The target was the DUF3343 domain-containing protein from Eubacteriales Family XIII. Incertae Sedis.

Target sequence: MSRANLEDSFFAMVFSCTTDTIETERTMQKNFKTMIIPTPREISKSCGFAIRFSDVDEEALVQSARGLEVPHALYRLSAKDEGGMRTARLIEDVS

Starting minibinder sequence: SEEALEEIEYLMQRVVKLYRNGDYDDYDLYEFINELARVAYNILYGEEEEEEDEEEYPRFTPEEYSAIIEYLKNERYEEAIQYLWDRIIRKVQ

Every structure and every effect on binding was predicted by computer rather than measured.

## Candidate 1: E35Q

E35Q, in the binder's second helix, scored below the starting design, which remained the reference. Glutamate had rested against target G48 and F49, whereas glutamine reached only F49, and binder D25 lost touch with target L6. The two side chains are similar in size, so the missing charge may have subtly changed how the helix sat.

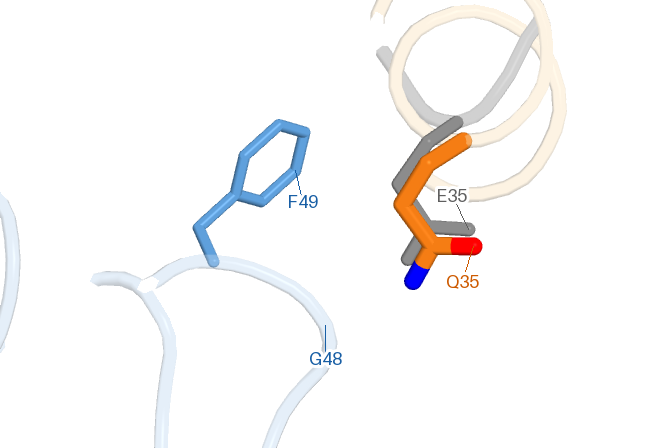
E35Q beside target G48 and F49, with the old side chain in gray, the new one in orange and target residues in blue. In every panel, a dashed line is a polar contact in that particular model; the description keeps to bonds found in a majority of the models.

## Candidate 2: I69K

The third-helix substitution I69K was predicted to be harmless, but brought no gain and was not kept. Neither isoleucine nor lysine made lasting contact with the target, which probably explains why a charge could replace a hydrophobic side chain here.

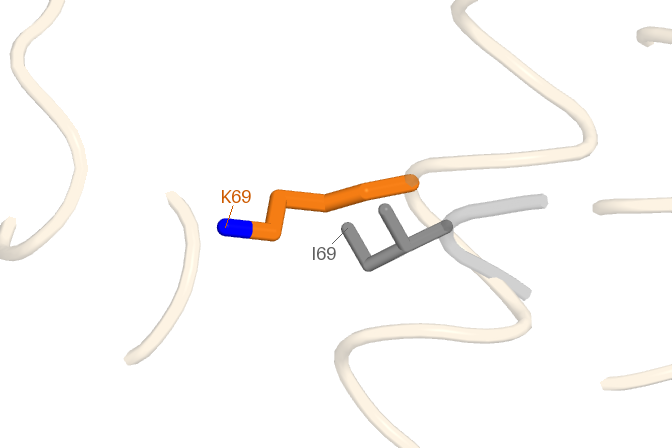
I69K, with no target residue near enough to be drawn.

## Candidate 3: D25S and Y41E

D25S, in the loop after the first helix, and Y41E, in the second helix, together scored far below the reference and were dropped. Binder D25 had touched target L6 and formed a salt bridge with target K80, and the neutral serine did neither. Position 41 had no persistent target contact before or after. The lost charge pair is a plausible cause, but Y41E could also have disturbed the binder's own fold.

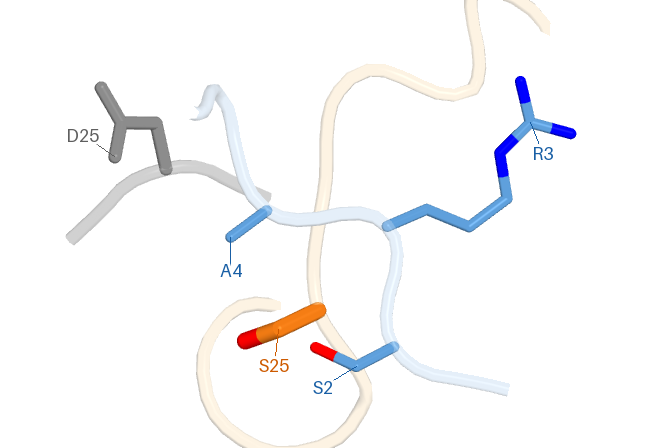
D25S near target S2, R3 and A4, with the old binder laid onto the new pose.

## Candidate 4: R14S

With R14S in the first helix, the modelled interface held about level, and the reference stood. Arginine had paired with target E25 and leaned on target I36, while serine only grazed I36. The contacts do not explain why this cost so little, although exposed salt bridges often contribute little because water competes for both charges.

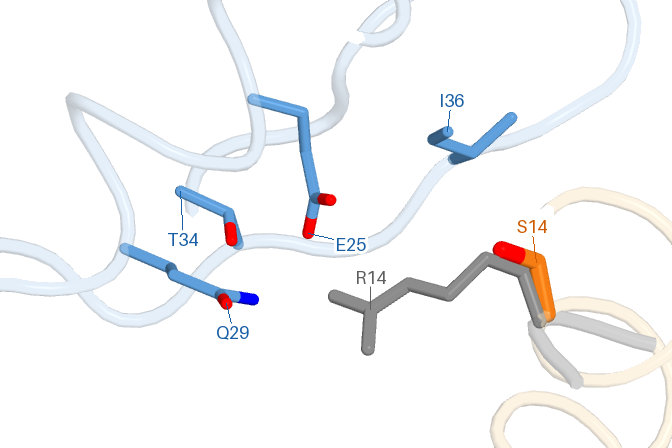
R14S with target E25, Q29, T34 and I36.

## Candidate 5: L36Y

L36Y, in the second helix, was expected to hurt severely and was discarded. Leucine had only brushed target F49, yet with tyrosine the binder could not be placed reliably on the target. A larger, rigid ring with a polar tip may have been a poor fit at the edge of this hydrophobic patch.

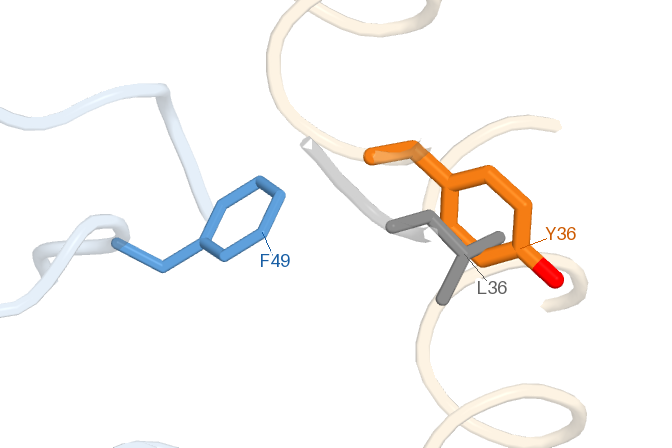
L36Y next to target F49.

## Candidate 6: E35F

The second-helix substitution E35F made the modelled interface deteriorate sharply, so the reference was retained. Phenylalanine met target G48 and F49 as glutamate had, but the binder moved. Binder R14 left target I36, and binder K17 lost both its hydrogen bond to the target T34 backbone and its contact with target M35. Accommodating the bulky ring may have pulled the first helix away from that strand.

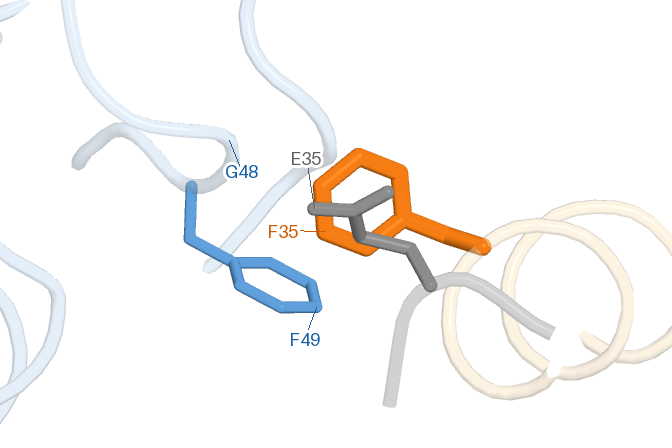
E35F alongside target G48 and F49.

## Candidate 7: L11K

L11K, in the first helix, was predicted to be very harmful and was rejected. Leucine had nestled among target I22, I36 and F49, and the lysine variant had no dependable binding orientation. The likely reason is the cost of burying a charge among nonpolar side chains that cannot compensate for it.

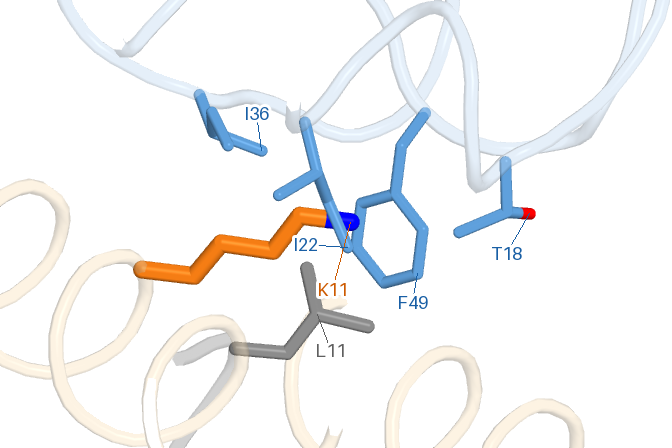
L11K laid onto the earlier pose, with target T18, I22, I36 and F49.

## Candidate 8: E7R

E7R, early in the first helix, scored about level with the reference and was not adopted. Like glutamate, arginine hydrogen-bonded to target T19 and lay against target T19 and I22, suggesting that a long polar side chain of either charge could serve. Binder K17 lost its bond to the target T34 backbone and binder D25 its contact with target L6, at no evident net cost.

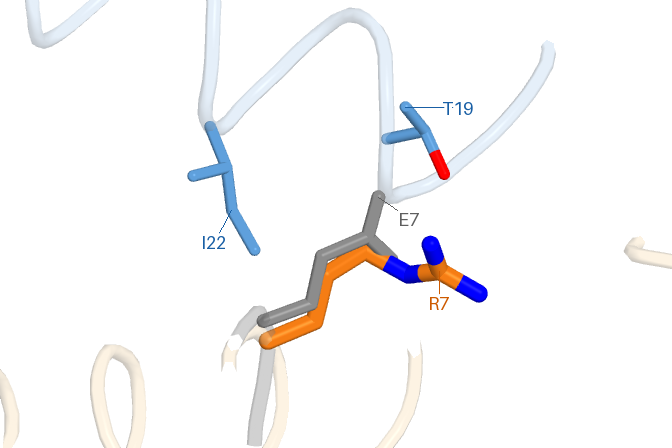
E7R beside target T19 and I22.

## Candidate 9: Y10R

After the first-helix substitution Y10R, the modelled interface deteriorated greatly, and the reference kept its tyrosine. That residue had lain across target I22, R26 and I36 while hydrogen-bonding to target E25 and Q29. With arginine, the binder's placement became uncertain. Arginine probably could not replace the broad aromatic surface, and target R26 may have repelled it.

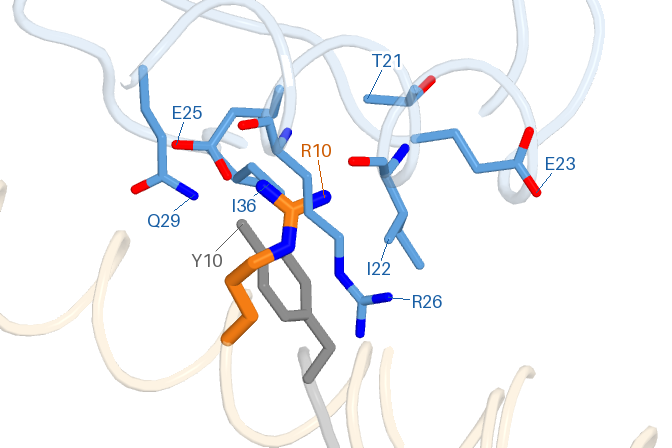
Y10R laid onto the earlier pose, among target residues including I22, E25, R26, Q29 and I36.

## Candidate 10: K17E and L36I

K17E in the first helix, combined with L36I in the second, was expected to hurt, and neither was carried forward. Lysine had bonded to the target T34 backbone and touched target M35, whereas glutamate, whose charged side chain cannot donate a hydrogen bond, held no stable contact. Isoleucine met target F49 more fully than leucine had. This points toward K17E as the cause, although neither substitution was tested alone.

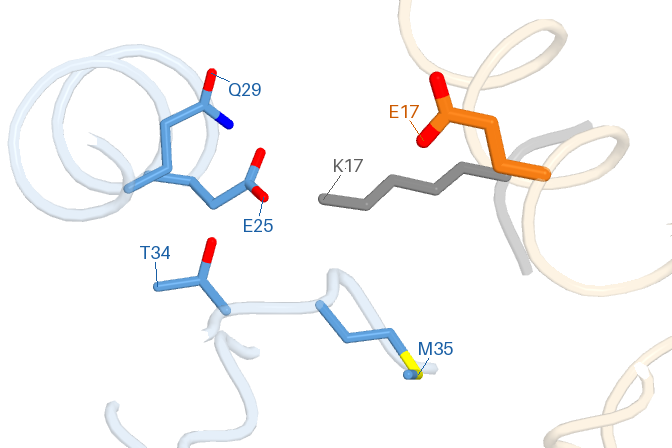
K17E with target E25, Q29, T34 and M35.

## Candidate 11: D23W and L36E

The loop substitution D23W and the second-helix substitution L36E were jointly predicted to be very harmful, leaving the reference unchanged. Binder D23 had formed a salt bridge with target R52, and binder L36 had lightly touched target F49. The variant gave no trustworthy arrangement of the complex. Replacing a paired charge with a bulky ring, or putting an acid beside a hydrophobic patch, could each have been responsible.

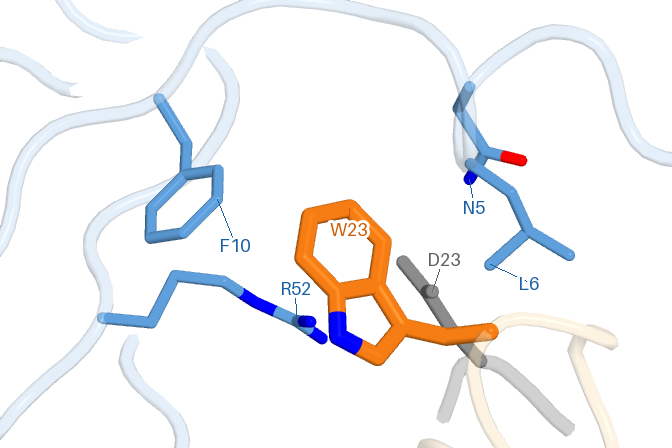
D23W laid onto the earlier pose, with target N5, L6, F10 and R52.

## Candidate 12: D28E

D28E, in the second helix, scored above the reference and was carried forward as the new one. Aspartate had made no consistent contact with the target, but glutamate formed a salt bridge with target R52. The extra methylene apparently gave the same charge enough reach to find a partner.

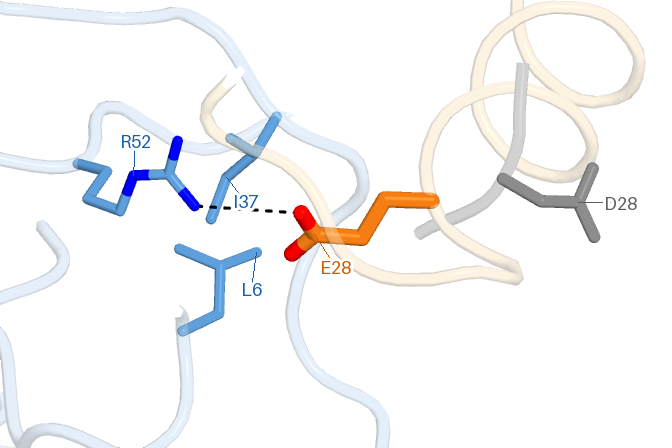
D28E with target L6, I37 and R52.

## Candidate 13: Y24F

Y24F, in the loop after the first helix, was expected to hurt badly relative to the new reference and was set aside. Tyrosine had skimmed target L6. Phenylalanine settled against target M35 and I37 as the binder shifted, and binder D23 also reached M35. Meanwhile, binder K17 lost its interactions with target E25, the T34 backbone and M35. Removing the hydroxyl may have drawn the ring toward the hydrophobic strand at the expense of the overall fit.

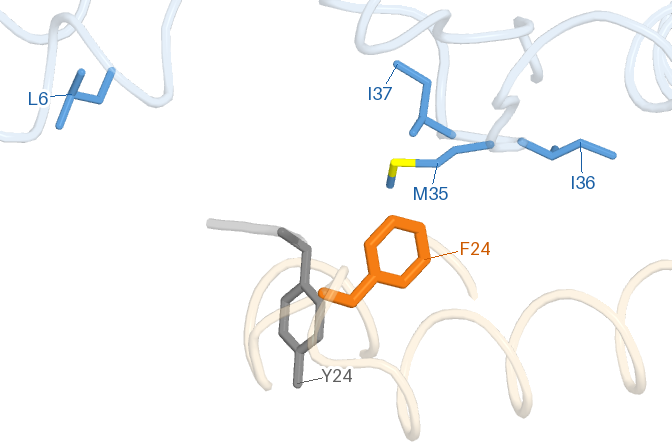
Y24F near target L6, M35, I36 and I37.

## Candidate 14: D23H

In the same loop, D23H scored far below the reference and was not retained. The backbone of binder D23 had hydrogen-bonded to target R52, while histidine lay against target M35 in an altered pose. Binder Y24 gained a hydrogen bond to the target I36 backbone, and binder E35 and L36 gained contact with target P38 and F49, respectively. Binder K17 again let go of target E25, T34 and M35. The new contacts apparently did not offset the rearrangement or the loss of an acid near target R52.

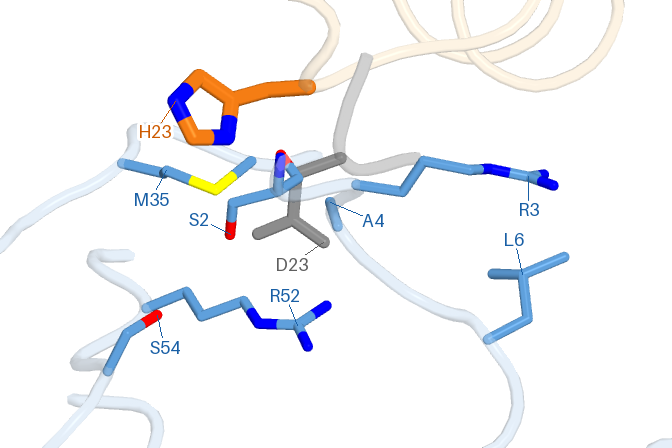
D23H among target residues including R3, L6, M35 and R52.

## Candidate 15: R20K

R20K, late in the first helix, was predicted to be harmless without being helpful, so the reference stayed. Both side chains are positive, and neither engaged the target steadily. A new contact between binder D23 and target N5 made no apparent difference.

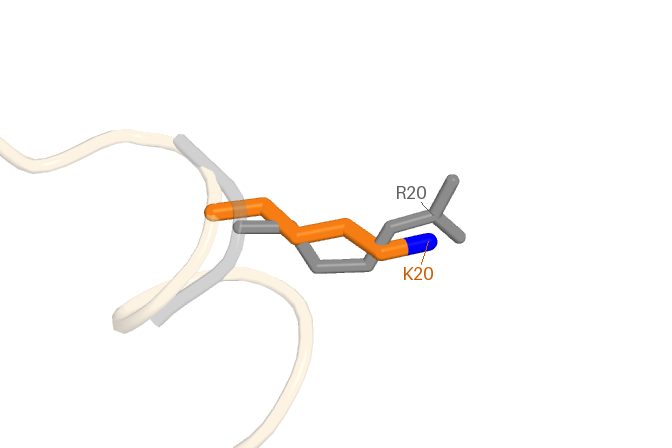
R20K, with no target residue within drawing distance.

## Candidate 16: E35A and R87V

With E35A in the second helix and R87V in the fourth, the modelled interface improved, and both were kept. Alanine sat against target P38 and F49, where glutamate had met G48 and F49. Position 87 had no sustained target contact in either form.

The pose changed as well. Binder Y10 switched its hydrogen bond from target E25 to R26, binder R14 bonded to the target T34 backbone, and binder D23 formed a salt bridge with target K33. Binder K17 gave up its links to target E25 and T34. The small alanine may have let the helix settle more snugly, but a contribution from R87V cannot be excluded.

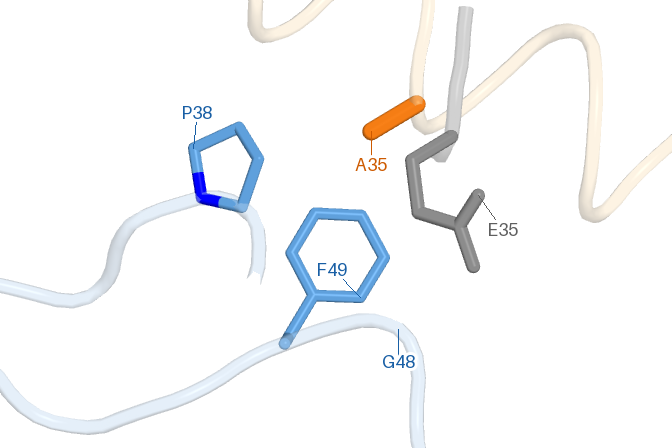
E35A beside target P38, G48 and F49.

## The final design

Candidate 16, carrying D28E, E35A and R87V, was the best overall. It scored above the starting design, and its interface was predicted with confidence.

Final sequence: SEEALEEIEYLMQRVVKLYRNGDYDDYELYEFINALARVAYNILYGEEEEEEDEEEYPRFTPEEYSAIIEYLKNERYEEAIQYLWDVIIRKVQ

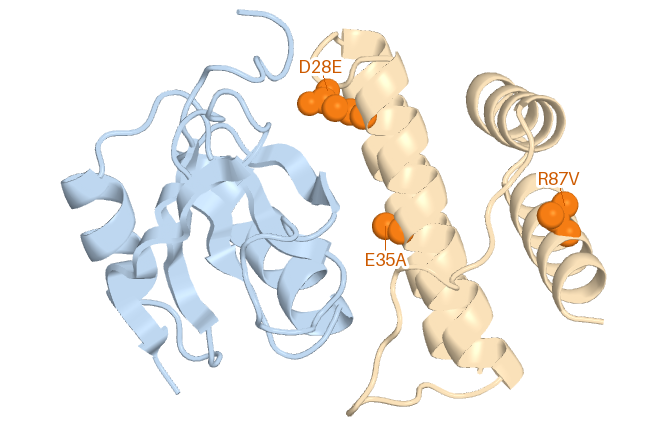
The final complex, with the target in pale blue, the binder in pale orange and the side chains that differ from the start as orange spheres.

## What this target wants

The predictions favored a binder that covered the hydrophobic surface formed by target I22, M35, I36, P38 and F49. Binder Y10 supplied an aromatic ring with a hydrogen-bonding tip, and L11 a nonpolar anchor. Binder L18 and F32, which were never varied, added hydrophobic contact. Binder position 36 appeared to suit a medium aliphatic side chain, and position 35 a small one, although alanine was tested only alongside R87V.

Around that patch, the predictions favored acids at binder positions 23 and 25, which ended up paired with target K33 and R3, and tyrosine at 24, which bonded to the target I36 backbone. Glutamate was preferred to aspartate at binder position 28, though its salt bridge to target R52 was not among the final contacts. Binder positions 7, 14, 20 and 69 tolerated the substitutions tried.

The predictions argued against positive charge at binder positions 10 and 11, aromatic bulk at 35 and 36, glutamine at 35, histidine at 23 and removal of the Y24 hydroxyl. Reversing the charge at binder position 17, removing it at 25, or introducing tryptophan at 23 or glutamate at 36 also looked unfavorable, but that evidence came only from paired substitutions.